Tuning a minibinder against a Campylobacter pyrophosphohydrolase

The starting design is a 74-residue minibinder that lays two helices against a helical surface of its target, phosphoribosyl-ATP pyrophosphohydrolase from Campylobacter ureolyticus.

Target sequence: MELDIIKKVYEWNEQRGLLQKGYKKDLEASFISEELSEFLRSDNVVDDIDALIDSVIFQLGALSKILKSELAVKICFEAVLNANEQKGNKTDKSGKVIKDKSNFIEPQEVIKKVLQDKKG

Starting binder sequence: SRERREHARDLPIVLEFIARANRFIFELARYLAAGGDGDDDEGRMLRDMLADLKAFHRRHADAIDAFIRRNRAR

Modelled complex:
């Protein structure tokens, strides 16, 4: 099954005009924390799954509202995933050596560039 | 105002709660994707992390719930 959840969530928010309403951190935090609270209070796995998925959807919605570009969401997400992959693999196996440090890019640098390109 | 003071008090707690929950979910997903079944040191660490997350949530549940309610009234 091929599911592009970043695209699906971005389009859902776009179709409902939510991207134009903009990003309000405290409002997004309330959406996310409500679903995470439901996850912790749940007493069955079906509701666990539903709450976890809803929390992911709200977080992707928040990213969509910040970045207002489906491509920008994917680029930032990939930068964070790539950084996590390099840290986990190279630290656990070698202890101190990443053989090619020139290929490691801090995800914050990618995110800053994405935000700069969006403004102008 | 009283509502602004309550919001300023509660927001850091809510953000910490989200950060703790996301870290647990991420680490659990990585563990399961690597084939973990819970019967090793990392599985025990994840159970401890979940217990800490539940304790944090219980300790701050009133603040988190109040924050959610205030934002729902908008």

Every pose, contact and outcome here reflects a computed view of the interface, not a laboratory measurement.

On the binder's first helix, Val14, Phe17, Ile18, Ala21 and Ile25 cover a largely nonpolar strip that includes target Ala29, Ile32, Leu36, Leu40 and Leu52. Binder His7 and Asn22 hydrogen-bond to target Asp26 and Gln59, respectively. The second helix makes a more polar set of contacts, with salt bridges from binder Asp65 to target Arg41 and from binder Arg72 to target Glu34. Each variant is built on the incumbent, the best binder design so far, and compared with it.

True or false: changing arginine 4 to glutamate and histidine 57 to phenylalanine strengthens binding?

Result: True, predicted binding improves, and this variant becomes the incumbent. Binder position 4 makes no lasting contact in either form. Binder His57 lies against target Ser37, Leu40 and Arg41, and Phe57 keeps all these neighbors while giving up a hydrogen bond to the serine. A nonpolar ring may better suit the leucine and the arginine's hydrocarbon stem, though the charge change at position 4 could also contribute.

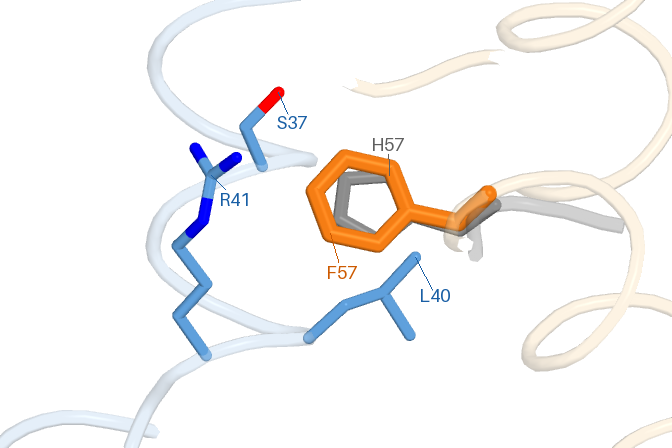
Histidine 57 to phenylalanine, with the old side chain in gray, the new one in orange, and target Ser37, Leu40 and Arg41 in blue. Only one of the repeated predictions is pictured each time, with dashes for its possible hydrogen bonds; only those that persist from model to model count as bonds in the text.

Is it worth changing isoleucine 25 to threonine and leucine 53 to isoleucine?

Result: Probably not; binding is predicted to fall sharply. In the incumbent, binder Ile25 rests on target Leu52 and binder Leu53 on target Leu40. The variant cannot be placed reliably, so its contacts are unknown. Threonine brings a hydroxyl into a greasy contact, and isoleucine branches closer to the backbone than leucine; either might spoil the fit.

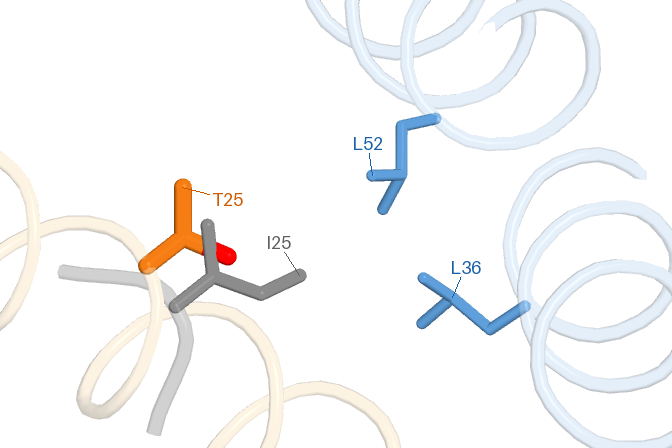
Isoleucine 25 to threonine, with target Leu36 and Leu52.

Does changing asparagine 22 to serine and aspartate 65 to glutamate sacrifice binding strength?

Result: Yes, a great deal of predicted strength is lost. No dependable bound arrangement emerges. Binder Asn22 normally hydrogen-bonds to target Gln59, and binder Asp65 pairs with target Arg41. Serine stays polar but is shorter, while glutamate stays negative but is longer, suggesting that reach matters for at least one of these links.

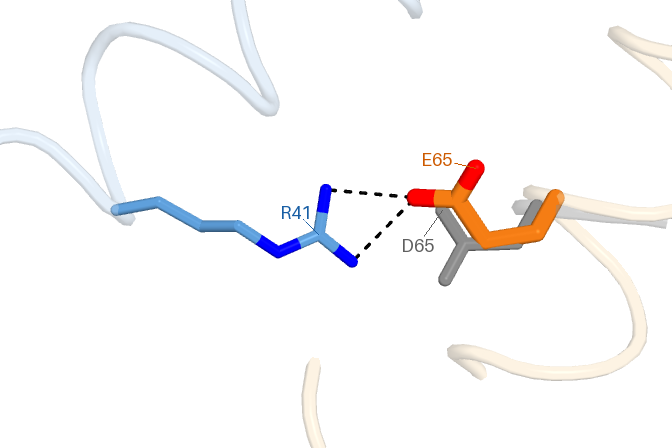
Aspartate 65 to glutamate, with target Arg41.

True or false: changing alanine 21 to isoleucine and leucine 53 to methionine tightens binding?

Result: False; modelled binding gets much weaker. The incumbent fits Ala21 against target Leu36 and its own Leu53 against target Leu40, but the variant's placement is uncertain. Both substitutions remain nonpolar, so shape is the likelier problem: isoleucine may crowd a space sized for a methyl group, or flexible methionine may sit less snugly.

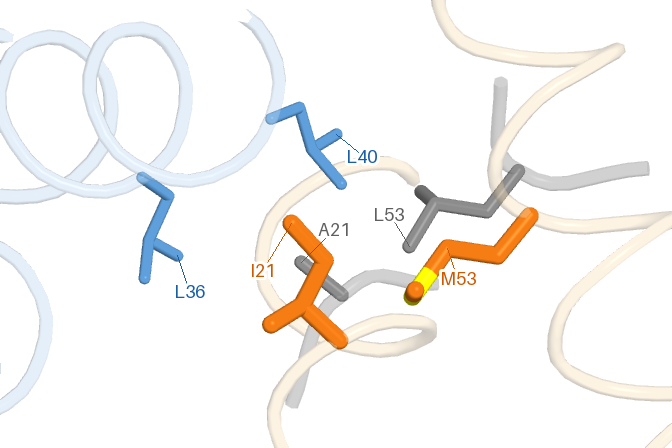
Alanine 21 to isoleucine and leucine 53 to methionine, with target Leu36 and Leu40.

Consider phenylalanine 17 to leucine with phenylalanine 24 to tryptophan. Worth it?

Result: Probably, yes. A gain in binding is predicted, and both substitutions carry forward. Binder Phe17 touches target Ser33, Leu36 and Leu40, whereas Leu17 keeps only the serine, which binder Ile18 now leaves. Binder Trp24 reaches target Phe39 from a position that had no stable contact. The new aromatic pairing may outweigh the lost packing, but the two substitutions' effects cannot be separated.

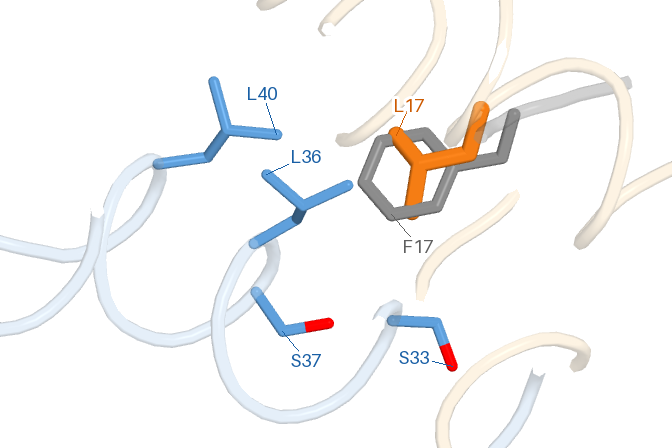
Phenylalanine 17 to leucine, with target Ser33, Leu36, Ser37 and Leu40.

Does changing leucine 17 to tyrosine and lysine 54 to glutamate cost binding strength?

Result: Yes, the predicted cost is large. Binder Tyr17 keeps target Ser33, adds packing against target Leu36 and Leu40, and hydrogen-bonds to target Ser37. Binder position 54 only grazes target Leu40 either way. Elsewhere, binder Ile68 gains target Ser33, and binder His7 stops packing against target Asp26. These mostly richer contacts do not explain the decline.

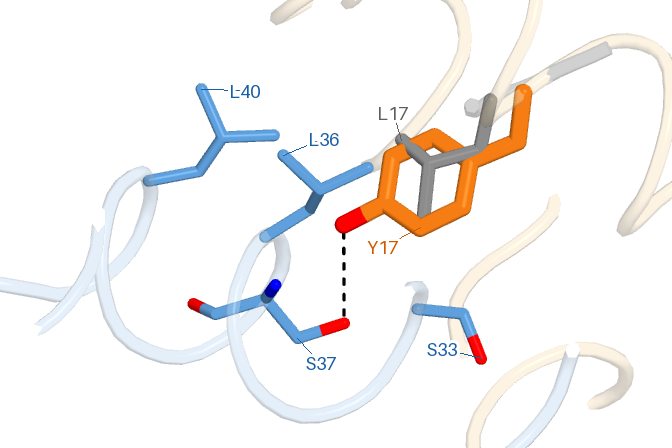
Leucine 17 to tyrosine, with target Ser33, Leu36, Ser37 and Leu40.

True or false: changing arginine 5 to aspartate and alanine 21 to threonine improves binding?

Result: False; binding is expected to weaken. Binder position 5 has no persistent partner before or after, and binder Thr21 meets target Leu36 as alanine does. Threonine's branch and hydroxyl may be awkward there, consistent with the earlier isoleucine variant, although the charge reversal could also matter.

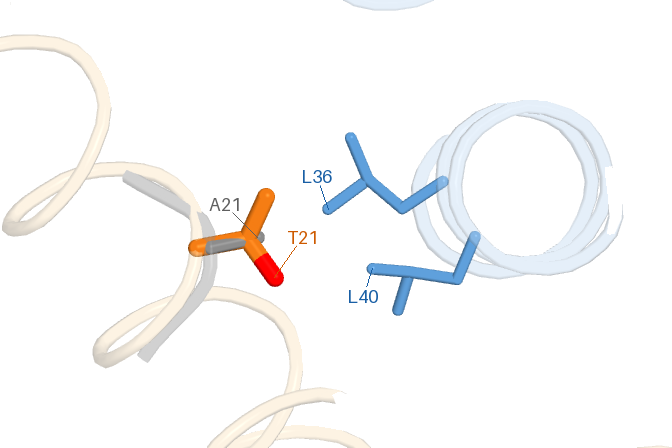
Alanine 21 to threonine, with target Leu36 and Leu40.

Would isoleucine 18 to threonine with aspartate 65 to tyrosine be worthwhile?

Result: Probably not; computed binding drops steeply. Binder Ile18 nestles among target Ala29, Ile32 and Leu36, while binder Asp65 offsets the charge of target Arg41. The variant finds no convincing position, plausibly because it makes a hydrophobic anchor polar, removes a salt-bridging charge, or both.

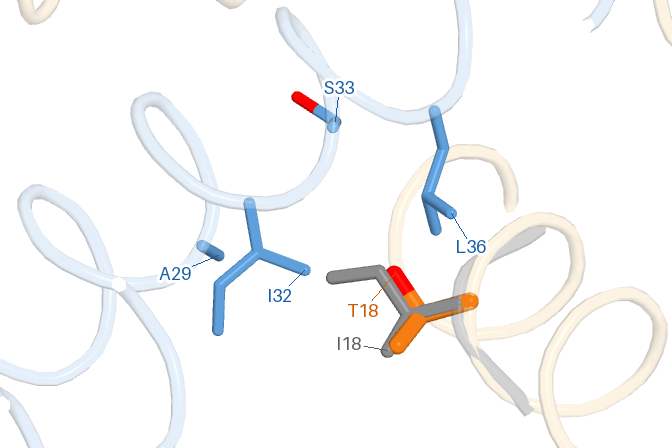
Isoleucine 18 to threonine, with target Ala29, Ile32, Ser33 and Leu36.

Does changing asparagine 22 to tyrosine and asparagine 71 to glutamine give up binding strength?

Result: Yes, predicted strength falls a long way. Binder Tyr22 still hydrogen-bonds to target Gln59 and also leans on it, while binder Gln71 keeps target Ser30 and adds target Asp26. However, binder Leu15, Ile25 and Phe67 lose target Lys25, Leu52 and Ala29, respectively. The larger side chains may gain local contact by shifting the rest of the binder.

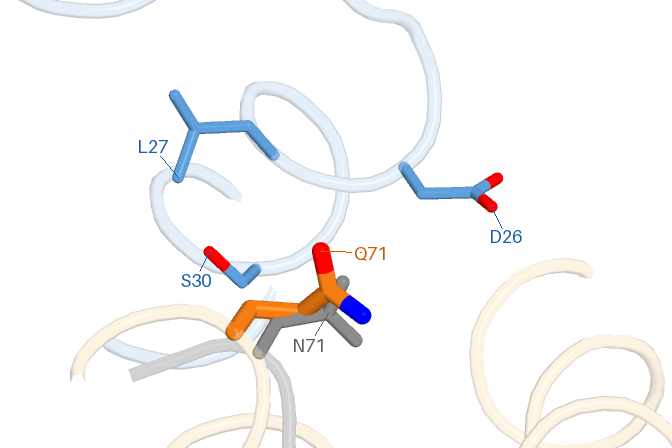
Asparagine 71 to glutamine, with target Asp26, Leu27 and Ser30.

True or false: changing tryptophan 24 to isoleucine and aspartate 65 to arginine strengthens binding?

Result: False; predicted binding is far weaker. The binder loses both its ring contact with target Phe39 and its salt bridge to target Arg41, although binder Ile18 regains target Ser33. Isoleucine probably lacks tryptophan's reach, and the new arginine may be repelled by the target's own.

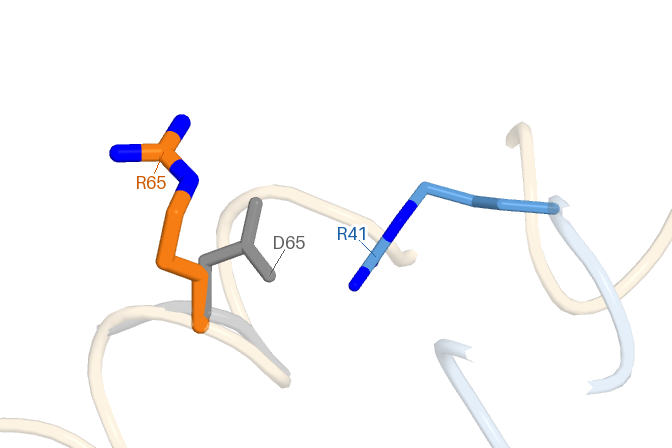
Aspartate 65 to arginine, with target Arg41.

Is there value in changing asparagine 22 to alanine and leucine 50 to threonine?

Result: Probably not; a large loss of binding is predicted. Binder Ala22 has no side-chain group to hydrogen-bond with target Gln59, and binder Thr50 loses leucine's faint touch on target Phe39. Binder Ile25 also parts from target Leu52. The hydrogen bond may help seat this stretch of helix, though threonine could separately disturb the binder's fold.

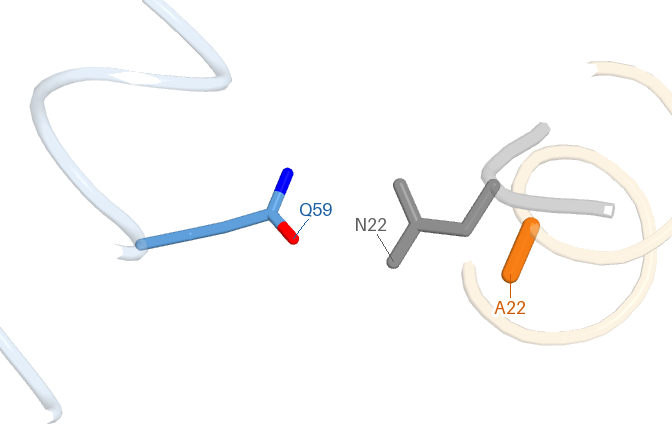
Asparagine 22 to alanine, with target Gln59.

Does changing leucine 17 to phenylalanine and phenylalanine 57 to histidine sacrifice binding strength?

Result: Yes, modelled strength drops heavily. Both starting residues recover their original contacts, including the hydrogen bond from binder His57 to target Ser37. Yet binder Ile18 trades target Leu36 for Ser33, and binder His7 and Ile25 lose their packing against target Asp26 and Leu52, respectively. With binder Trp24 present, the restored pair may seat the first helix differently.

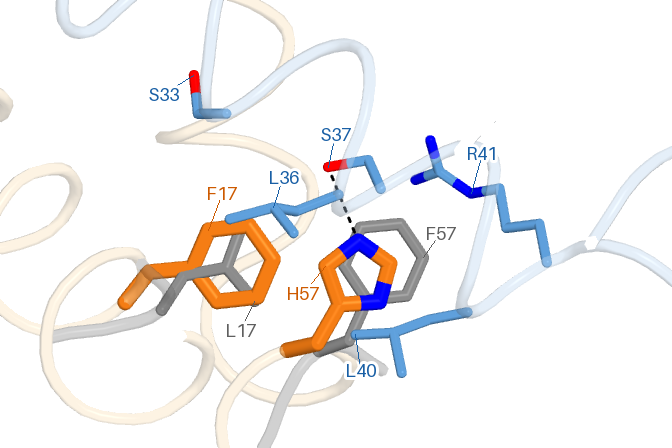
Phenylalanine 57 to histidine and leucine 17 to phenylalanine, with target Ser33, Leu36, Ser37, Leu40 and Arg41.

True or false: changing leucine 11 to asparagine and alanine 61 to valine enhances binding?

Result: False; computed binding weakens. Binder Asn11 replaces packing against target Asp26 with a hydrogen bond, and binder position 61 still only brushes target Arg41. Binder Val14 loses target Ala29, binder Asn71 moves from target Ser30 to Asp26, and binder Ile68 gains target Ser33. The new hydrogen bond must compete with water and may not repay the lost packing.

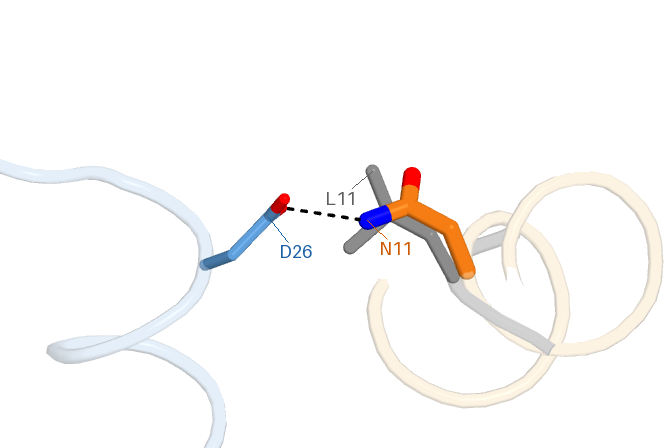
Leucine 11 to asparagine, with target Asp26.

How about leucine 53 to glycine with phenylalanine 57 to leucine: worth making?

Result: Probably not; binding is expected to fall severely. Binder Leu53 and Phe57 both cover target Leu40, and the ring also meets target Ser37 and Arg41. With both reduced, no trustworthy complex emerges. Lost nonpolar surface is a plausible cause, as is glycine's tendency to loosen a helix.

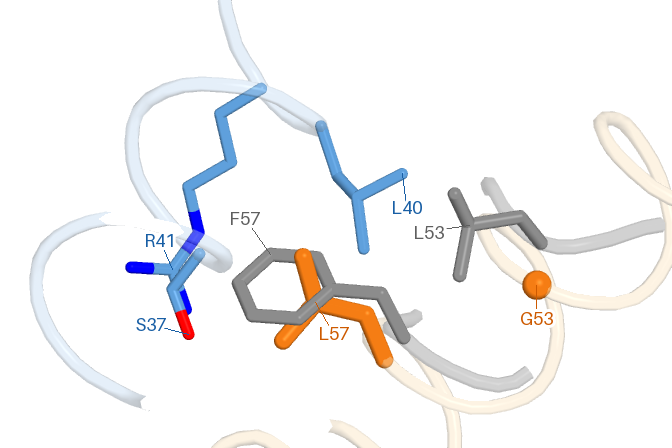
Phenylalanine 57 to leucine and leucine 53 to glycine, with target Ser37, Leu40 and Arg41.

Does changing aspartate 65 to asparagine and arginine 74 to lysine reduce binding strength?

Result: Yes, predicted strength declines. Neutral binder Asn65 only skims target Arg41, and binder Lys74, in the terminal loop, does not keep arginine's salt bridge to target Asp26. Binder Ile68 picks up target Ser33. Since asparagine is nearly aspartate's size, charge may be what position 65 needs, though either lost bridge could be responsible.

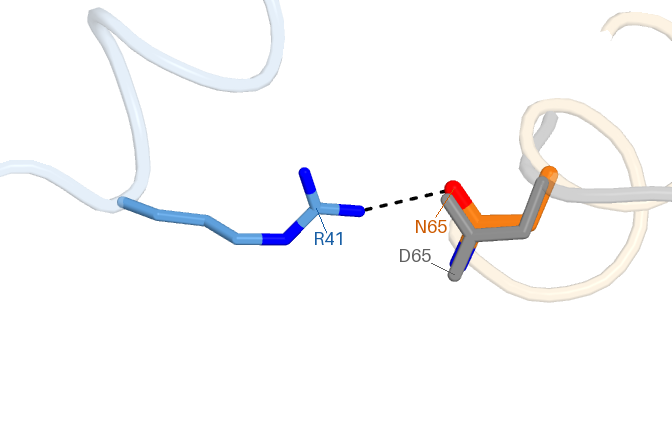
Aspartate 65 to asparagine, with target Arg41.

True or false: changing arginine 59 to lysine and asparagine 71 to leucine strengthens binding?

Result: True, modelled binding improves, and the variant takes over as incumbent. Binder position 59 has no settled contact in either form. Where binder Asn71 meets only target Ser30, Leu71 also lies against target Asp26 and Leu27. A nonpolar side chain reaching a target leucine is a reasonable explanation, although this substitution is not tested alone.

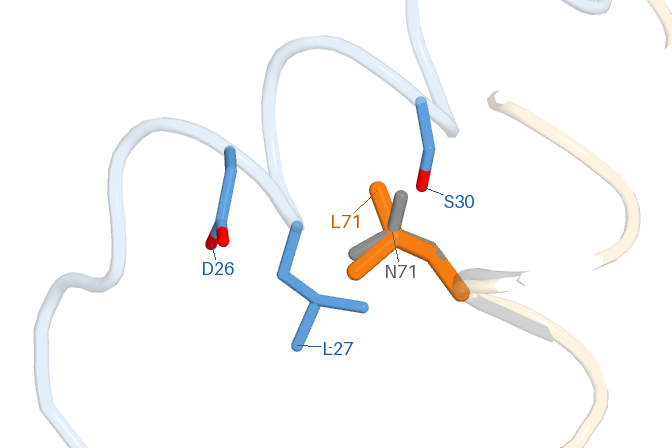
Asparagine 71 to leucine, with target Asp26, Leu27 and Ser30.

Is it worth changing leucine 15 to valine and isoleucine 68 to leucine?

Result: Probably not; predicted binding is much poorer. The shorter binder Val15 scarcely reaches target Lys25, against which leucine packs. Binder Leu68 keeps target Glu34 and adds target Ser30. Reduced cover for the lysine's stem may matter, but such modest contact changes do not fully explain the drop.

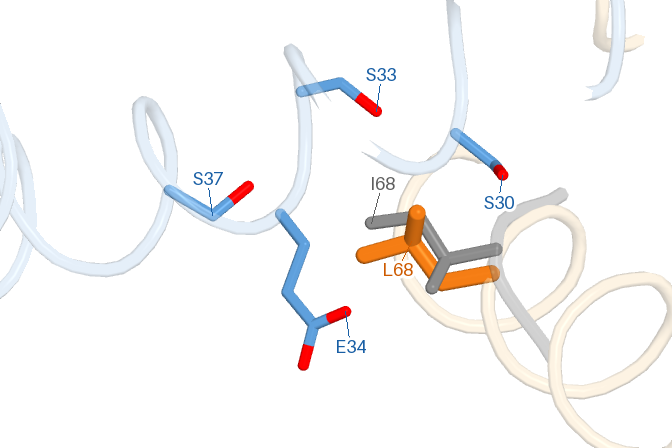
Isoleucine 68 to leucine, with target Ser30, Ser33, Glu34 and Ser37.

Does changing phenylalanine 57 to glutamate and alanine 61 to glutamate sacrifice binding strength?

Result: Yes, the computed loss is large. Both glutamates form salt bridges with target Arg41, and binder Glu57 keeps the ring's packing partners while hydrogen-bonding to target Ser37. Binder Lys54, Ile68 and Arg72 gain contacts too, so contacts alone do not explain the outcome. It may be costly to strip water from a charge beside target Leu40, or to crowd two more acids near binder Asp65.

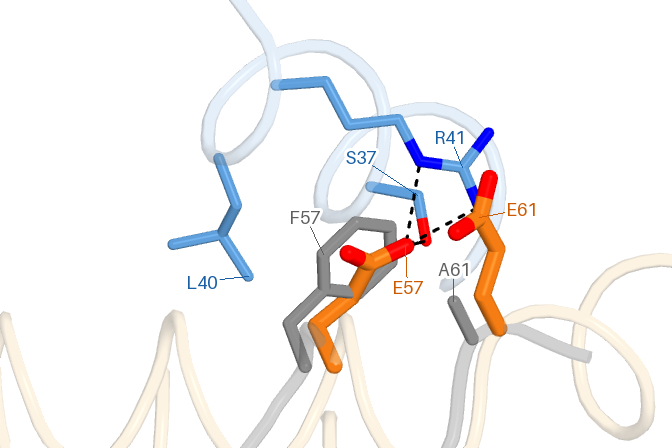
Phenylalanine 57 to glutamate and alanine 61 to glutamate, with target Ser37, Leu40 and Arg41.

The best design overall combines arginine 4 to glutamate, phenylalanine 17 to leucine, phenylalanine 24 to tryptophan, histidine 57 to phenylalanine, arginine 59 to lysine and asparagine 71 to leucine. It is predicted to bind far better than the start, with a confidently modelled interface.

Final binder sequence: SREEREHARDLPIVLELIARANRWIFELARYLAAGGDGDDDEGRMLRDMLADLKAFFRKHADAIDAFIRRLRAR

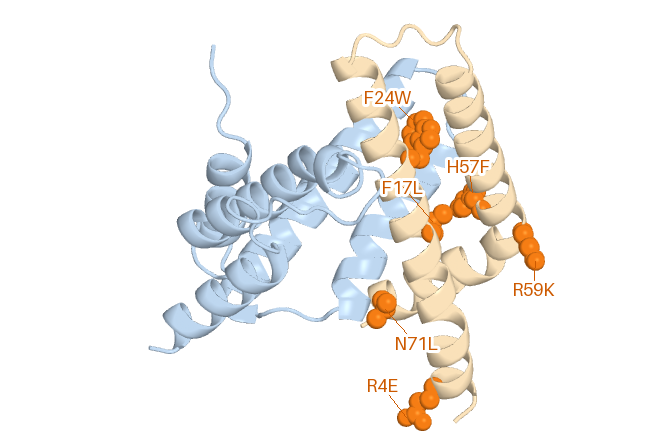
The whole final complex, with the target in pale blue, the binder in pale orange, and side chains that differ from the start as orange spheres.

Against this target, the predictions favor well-fitted nonpolar side chains, though paired substitutions make each positional preference an inference. On the first helix, that means Leu15 along target Lys25, binder Ile18 and a small Ala21 around target Leu36, binder Trp24 reaching target Phe39, and binder Ile25 on target Leu52. Alongside Trp24, the favored design has leucine rather than an aromatic ring at binder position 17. On the second helix, it means Leu53 and Phe57 over target Leu40, and binder Leu71 beside target Leu27.

The predictions also favor keeping two polar links at their original length and charge: binder Asn22 with target Gln59, and binder Asp65 with target Arg41. They disfavor variants that enlarge binder position 21, shrink the nonpolar anchors or make them polar, or cluster extra acids around target Arg41, even when new hydrogen bonds or salt bridges appear.